The target is a bacterial NUDIX domain-containing protein.

Target sequence: MFKLGAFAIIFDEHGSVLLCHRRDFDAWNLPGGGIENGELPTEAVIREVKEETGLEVDVERLVGVYGKTDKDQLVFSFICCPIGGILSATDESSECQYFSIEEIPINTISIHVERIHDALKSTTQPIFRRQG

Starting nanobody binder, numbered sequentially along the chain: QVQLQESGGGLVQPGGSLRLSCAASGFTFDIDYMSWVRQAPGEGREWVSSIKLSDGSTYYDDSVKGRFTIARDNVKNTLYLLMDSLKSDDTAVYYCTTHDENDLFGPRLSVWGQGTQVTVSS

Predicted structure:
């Protein structure tokens, strides 16, 4: 059975991207997680962003759909824009912070960095590619 | 599937020592790190320490550096946390968890044990 995930790429007015520090490991990642039964990927990403960061967002566009080598997994990545909420620590993230693209921490999950760079491309078509 | 079982918790006095163990069974080749995470009553989970399985590199939160030591016995598939100079602030349930380097789904889908209670009281 395929596992499905949805992740958000959120830029501020300066082009910095929102990342969240994990509570279970010294690493940064994009806010997101698993798609639950009965959810559309857009619904899942909105829920996960709220749970992980405290922000309420709208989905602007699909950046891409990503598979993982030799795994039955698909991830939808979206550009999202904040519409409410207050950035806060949560049960899943000890800290969420915007980073300029040049200052993304070295300990950021590498396949999430790839998705950020895909989001920076000037294109209207979603990207379909395999990572890992 | 990986299963994790923590043990070795207990009641100790300040300045005391404990060794926690995490036995792993059904262990798989896709795990890159093992970690200890703790949770005090009414607080969020707090990362404590990690070990990278490929090369043995160790990582510690600043609050435990110099007092705690993470170690792994590759033969027994057991992760340890050696805790020295314990303080009341170390009182928490301690969990063992596993993590791959490119975890697609974040910590919510990580494998966790059931935890072991450490209580430091005078």
């Amino acid at each position: 059975m395929f596992k499905l995930g949805a992740f958000a790429i959120i830029f501020d007015e300066h082009g910095s991207v929102l990342l969240c520090h994990r509570r279970d490991f010294d690493a940064w990642n994009l806010p997101g997680g698993g798609i639950e039964n009965g959810e559309l990927p857009t619904e899942a990403v909105i829920r996960e962003v709220k749970e992980e960061t405290g922000l309420e967002v709208d989905v602007e566009r699909l950046v891409g759909v990503y598979g993982k080598t030799d795994k039955d997994q698909l991830v939808f990545s979206f550009i999202c824009c904040p519409i409410g909420g207050i950035l806060s620590a949560t049960d899943e993230s000890s800290e969420c912070q915007y980073f300029s693209i040049e200052e993304i921490p070295i300990n950021t999950i590498s396949i999430h960095v790839e998705r950020i760079h895909d989001a920076l491309k000037s294109t209207t078509q979603p990207i379909f590619r395999r990572q890992g | 599937q990986v299963q994790l079982q923590e043990s070795g918790g207990g009641l100790v006095q300040p300045g005391g020592s404990l060794r926690l163990s995490c036995a792993a069974s059904g262990f798989t080749f896709d795990i890159d790190y093992m970690s200890w995470v703790r949770q005090a009553p009414g607080e969020g989970r707090e990362w404590v320490s990690s070990i990278k399985l490929s090369d043995g590199s160790t990582y510690y939160d600043d609050s435990v550096k110099g007092r705690f030591t993470i170690a792994r016995d590759n033969v027994k598939n057991t992760l340890y946390l050696l805790m020295d100079s314990l303080k009341s602030d170390d009182t928490a349930v301690y969990y063992c968890t596993t993590h791959d380097e490119n975890d697609l789904f974040g910590p919510r889908l990580s494998v966790w044990g059931q935890g072991t209670q450490v209580t430091v009281s005078s």

Nothing here is measured; every structure and every effect on binding is a model's prediction.

L109G makes predicted binding stronger. This CDR3 position has no lasting contact with the target as either leucine or glycine, but the binder's L104 gains packing against target G5 and F7. The benefit is probably indirect, with the more flexible glycine letting the loop settle differently. This mutant becomes the baseline.

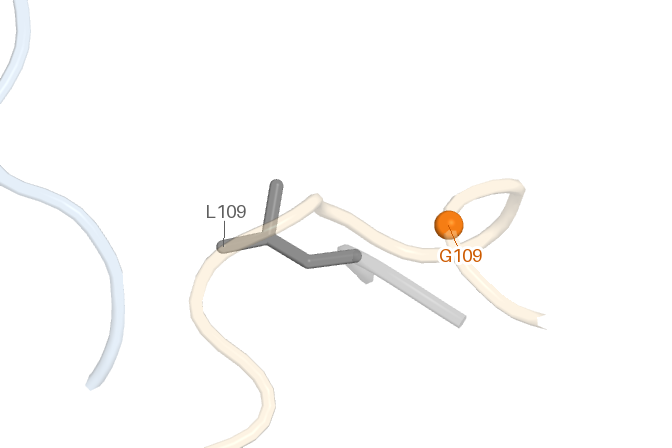
L109G, with the old side chain gray and the new one orange; target residues, blue in these close-ups, are too distant to be drawn here. Dashes in these pictures mark polar contacts in a single prediction; a bond that most other predictions lack is treated as absent in the text.

Trying F29S; binding to the target holds about steady, per model. In CDR1, F29 only grazes target D70 and K71, and serine grazes D70 alone. The ring seems to contribute little in this pose, and the hydroxyl finds no partner. The baseline is unchanged.

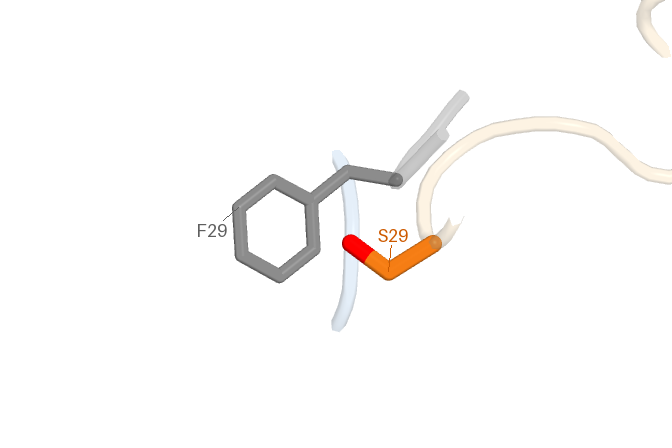
F29S, with the old binder laid onto the new pose and no target residue near enough to draw.

I31W+S35Y+D103E — the model's call: far worse. In the baseline's CDR1, I31 makes a backbone hydrogen bond to target K71 and S35 brushes target F25. In CDR3, D103 forms a salt bridge with target R22, close to the like charge of target D24. The mutant cannot be placed reliably. Bulky aromatics may crowd CDR1, or the longer acid may misalign the bridge, but the swaps cannot be judged separately.

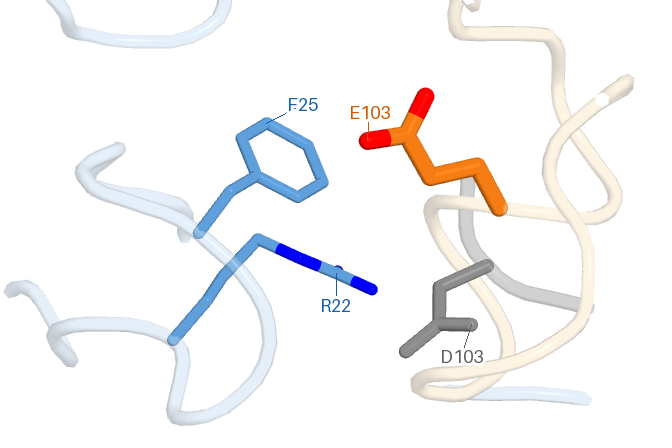
D103E, with target R22 and F25.

F29S+L104I+F105R in the binder is expected to lower affinity for the target sharply. Baseline L104, in CDR3, nestles among target K3, G5, F7, G33, Q73 and V75, while its neighbour F105 lies against K3. No trustworthy pose emerges for the mutant. Since F29S alone is neutral, suspicion falls on the other swaps: isoleucine branches closer to the backbone, and arginine brings positive charge toward a lysine.

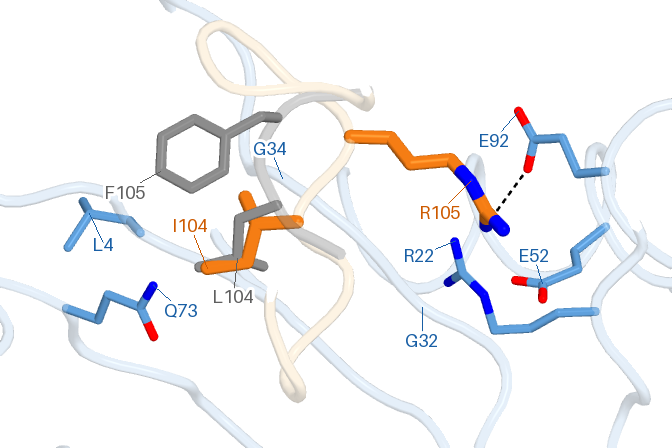
L104I+F105R, with target L4, R22, G32, G34, E52, Q73 and E92.

In the D100P mutant, the modelled interaction with the target is greatly weakened. D100 in CDR3 hydrogen-bonds to target Q73 and makes a backbone hydrogen bond to target R22. Proline lacks both the carboxylate and the backbone NH, and it restricts the loop's shape. Any of these could explain why the binder no longer finds a clear position.

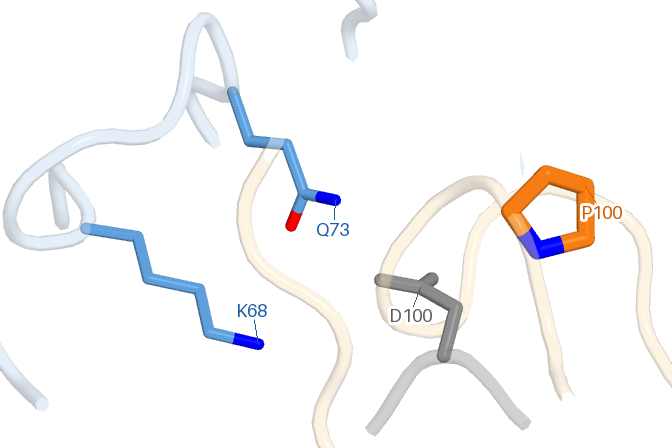
D100P laid onto the earlier design's pose, with target K68 and Q73.

As a result of F29T+I31L+D100E, much of the predicted affinity is lost. The swaps affect the binder's I31, with its backbone bond to target K71, and D100, with its bonds to target R22 and Q73. The new pose is too uncertain to read. Glutamate keeps the charge but may overreach, though the CDR1 swaps could equally be responsible.

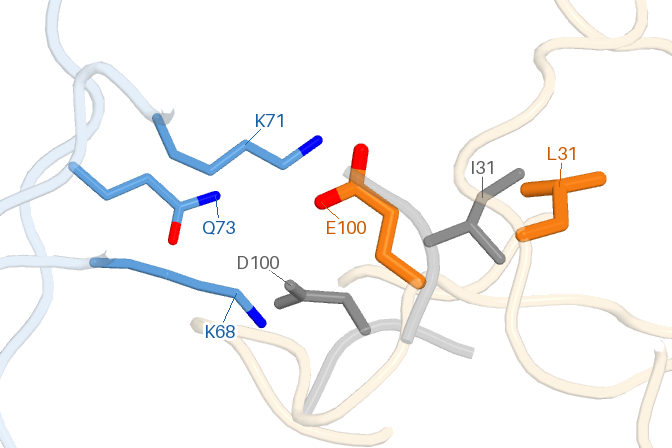
D100E+I31L, with target K68, K71 and Q73.

D30Y makes predicted binding little different. D30 in CDR1 only skims target K71 and Q73, whereas tyrosine rests against K71 and adds a backbone hydrogen bond to it. The contacts do not explain why this brings no gain. The baseline still carries only L109G.

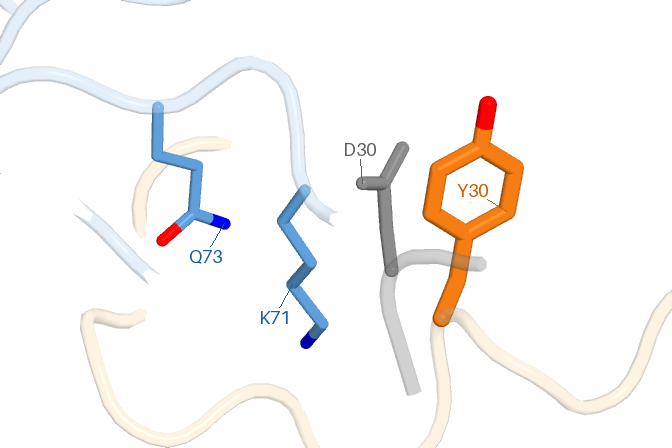
D30Y, with target K71 and Q73.

Trying F29W+D100H+D103F; binding drops steeply, per model. The binder gives up the CDR3 aspartates that engage target R22 and Q73, and takes on a larger ring in CDR1. No dependable complex results. Losing negative charge beside the arginine is a plausible cause, though it is not isolated here.

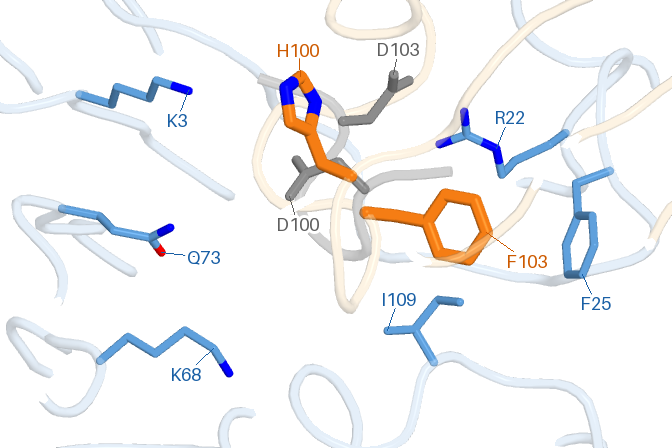
D103F+D100H, with target K3, R22, F25, K68, Q73 and I109.

H99F+R108N+S110N — the model's call: better. All sit in CDR3. H99 lies against target D24 and F25 and hydrogen-bonds to D24; phenylalanine gives up that bond but extends the packing to target R22. Positions 108 and 110, previously unengaged, join in: N108 touches target E92, and N110 supplies a hydrogen bond to D24.

Elsewhere in the binder, S35 now bonds to the backbone of target D24, and S50 and Y59 close in on target F25. In exchange, D32 loses its salt bridge to target K71, Y33 its contact with target I109, and D100 its backbone bond to target R22. A closer fit around D24 and F25 seems to outweigh these losses, although no single swap can take the credit. All three enter the baseline.

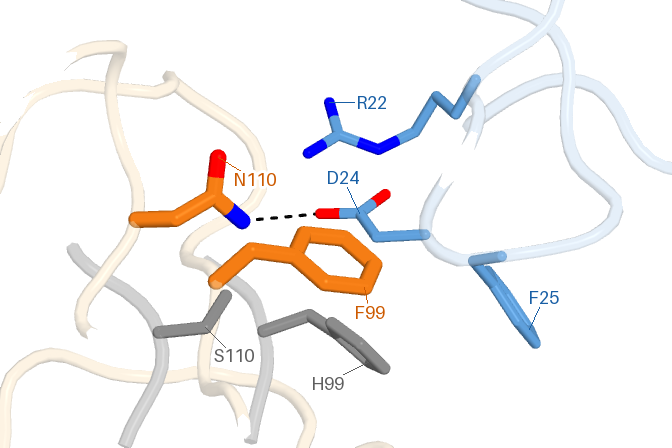
H99F+S110N, with target R22, D24 and F25.

F29Y+Y33F+Y59L is expected to lower affinity substantially. Position 29 keeps the backbone hydrogen bond to target K71 that it has in the new baseline, and F33 in CDR1 still meets target F25. In CDR2, however, L59 scarcely reaches F25. The binder's S35 also loses its bond to target D24, and N108 leaves target E92. The fit around F25 may loosen, but which swap drives the loss is unresolved.

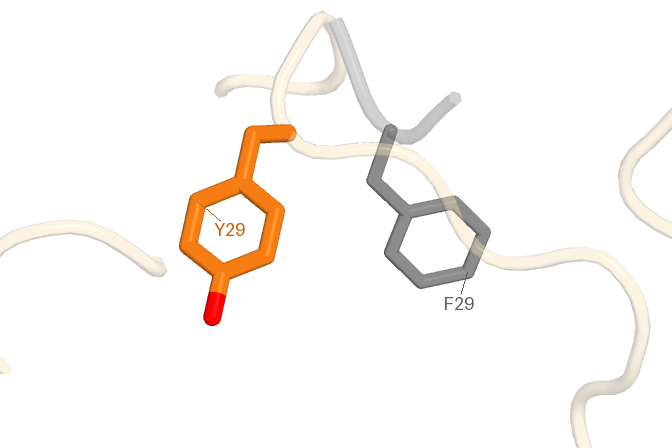
F29Y, with no target residue near enough to draw.

In the F105R mutant, the predicted interaction is severely weakened. Phenylalanine can lie along the hydrocarbon stem of target K3, whereas arginine sets a positive charge beside that lysine. The binder's N108 also loses target E92. New salt bridges from D30 and D32 to target K3 and K71, and a backbone bond from D103 to target G34, do not compensate. Repulsion and lost packing are the likely costs.

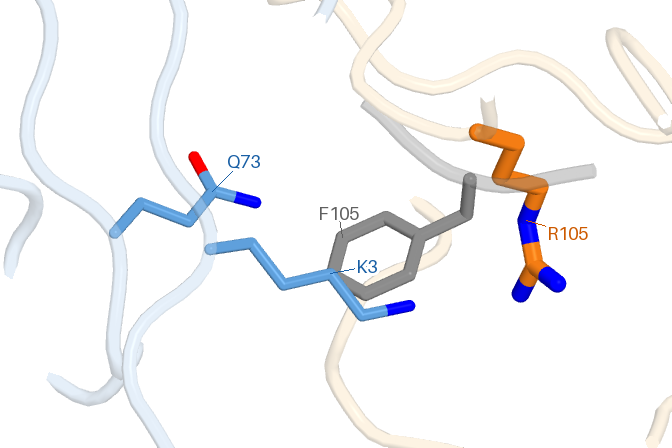
F105R, with target K3 and Q73.

As a result of F99A, a great deal of computed affinity is lost. The ring spans target R22, D24 and F25, but alanine reaches only F25. The binder's S35 and S50 let go of the same loop, and F29 loses its bond to target K71. Polar contacts return at binder D32 and D100 without rescuing the mutant. Bulk at 99 appears to help seat the surrounding interface.

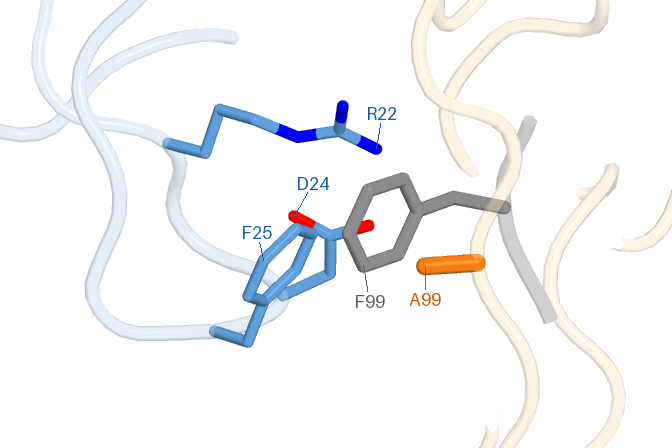
F99A, with target R22, D24 and F25.

E101P+D103N+N110D makes predicted binding far weaker. In the baseline's CDR3, E101 forms a salt bridge with target K68, lies against target I109 and I111, and makes a backbone hydrogen bond to target H112. D103 pairs with target R22, and N110 bonds to target D24. The mutant has no well-defined placement, and each swap is suspect: the first two remove salt-bridging charges, and the last could put acid against acid.

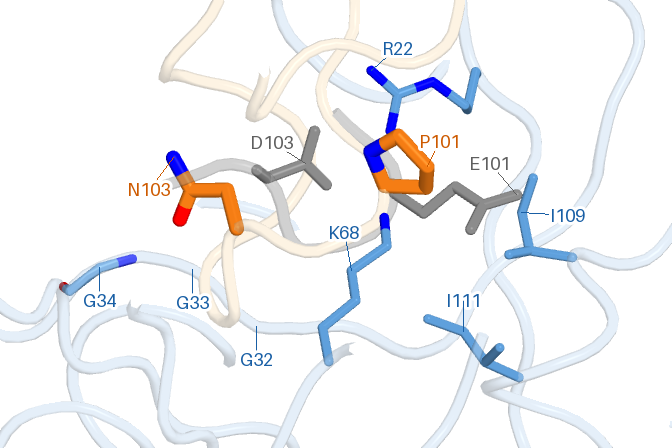
E101P+D103N laid onto the earlier design's pose, with target R22, G32, G33, G34, K68, I109 and I111.

Trying Y33M+Y59I+F105Y; binding falls a long way, per model. The binder's Y33 and Y59 both press against target F25, and neither replacement stays in contact with the target. Y105 still lies against target K3. This points toward the lost rings around F25, although a cost from the new hydroxyl at 105 cannot be excluded.

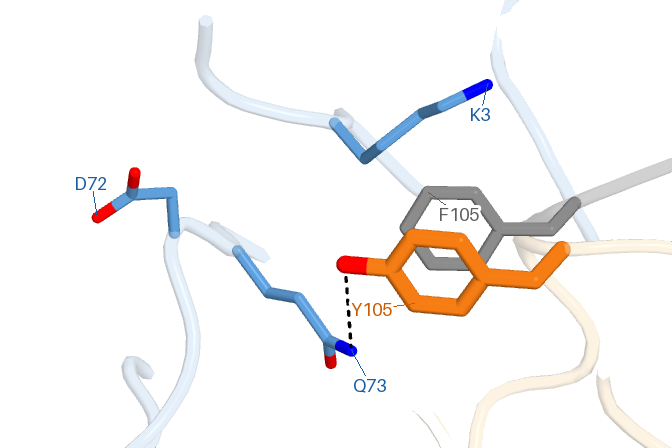
F105Y, with target K3, D72 and Q73.

F29S on the current baseline — the model's call: far better. Serine keeps the backbone hydrogen bond to target K71 and adds a side-chain bond that phenylalanine cannot make. Next door, the binder's D30 gains a hydrogen bond to target Q73. The same swap is neutral before H99F+R108N+S110N, which suggests that those changes position CDR1 where a hydroxyl can reach K71. F29S joins the baseline.

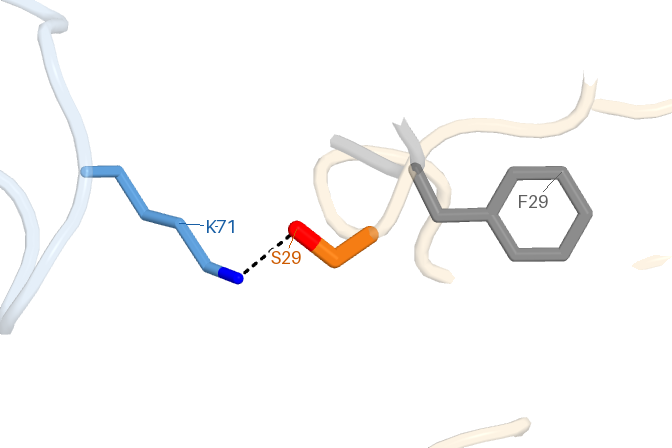
F29S, with target K71.

Y33V in the binder is expected to lower affinity greatly. Tyrosine rests against target F25, while the short, branched valine holds no contact, and the binder's S29 loses its side-chain bond to target K71. This lone swap suggests that position 33 needs the reach and flat face of a ring.

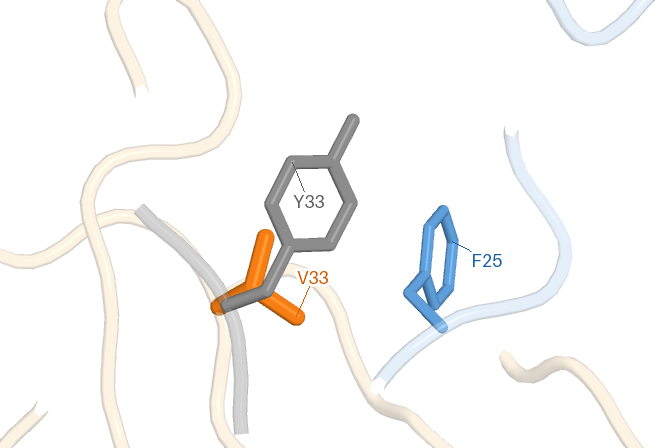
Y33V, with target F25.

In the Y33F+F99L+N102Y mutant, the computed interaction is much weakened. Baseline Y33 and F99 both meet target F25, and N102 in CDR3 hydrogen-bonds to target Q73 and R115 while touching target V75. The model cannot settle on a complex. Tyrosine may be too large for the asparagine's polar site, and leucine may cover less than F99 does, but the blame cannot be divided.

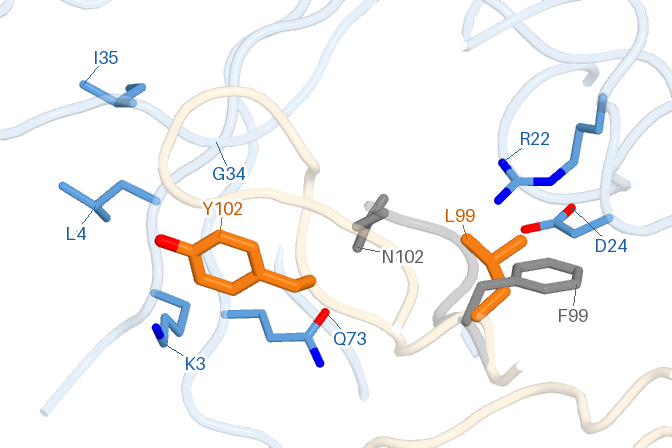
N102Y+F99L laid onto the earlier design's pose, with target K3, L4, R22, D24, G34, I35 and Q73.

As a result of F105K, much of the modelled affinity is lost. A ring lying against target K3 and Q73 gives way to a positive charge beside K3. The binder's S29 loses its side-chain bond to target K71, and F99 slips off target D24. As with arginine, binder D30 and D32 gain salt bridges to K3 and K71 without making up the loss, supporting the inference that a cation suits this spot poorly.

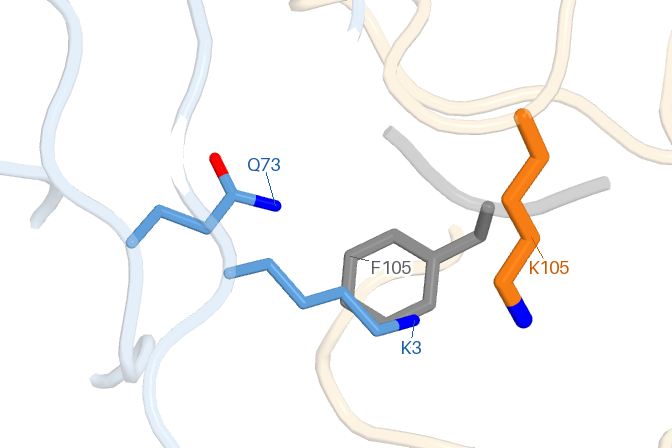
F105K, with target K3 and Q73.

The best design overall carries F29S+H99F+R108N+L109G+S110N. It is predicted to bind far better than the start, and its interface is modelled with confidence.

Final sequence: QVQLQESGGGLVQPGGSLRLSCAASGFTSDIDYMSWVRQAPGEGREWVSSIKLSDGSTYYDDSVKGRFTIARDNVKNTLYLLMDSLKSDDTAVYYCTTFDENDLFGPNGNVWGQGTQVTVSS

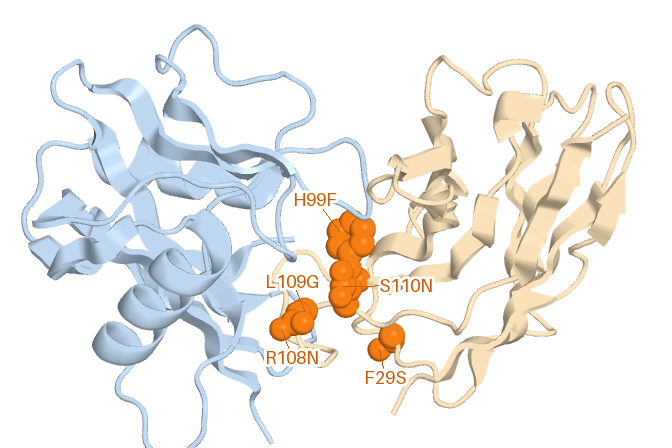
The whole final complex, with the target pale blue, the binder pale orange and the side chains that differ from the start as orange spheres.

The predictions favor a binder that surrounds the target's R22–D26 loop with aromatic rings: Y33, Y59 and F99, backed by framework W47 and W112. Polar partners complete that fit, with binder S35 and N110 bonding to target D24 and an acidic D103 facing target R22. Nearby, the favored design offers the acids D32 and E101 to target K68, and a compact amide, N102, to target Q73 and R115, though these positions are not tested alone. Uncharged, hydrophobic L104 and F105 lie against target K3 and Q73. Glycine is favored at binder position 109 and, once CDR1 can reach target K71, serine at 29.

The predictions argue against positive charge at binder position 105, small side chains at 33 or 99, and proline at 100. Extra salt bridges elsewhere are not expected to repay the loss of the ring at 99 or 105.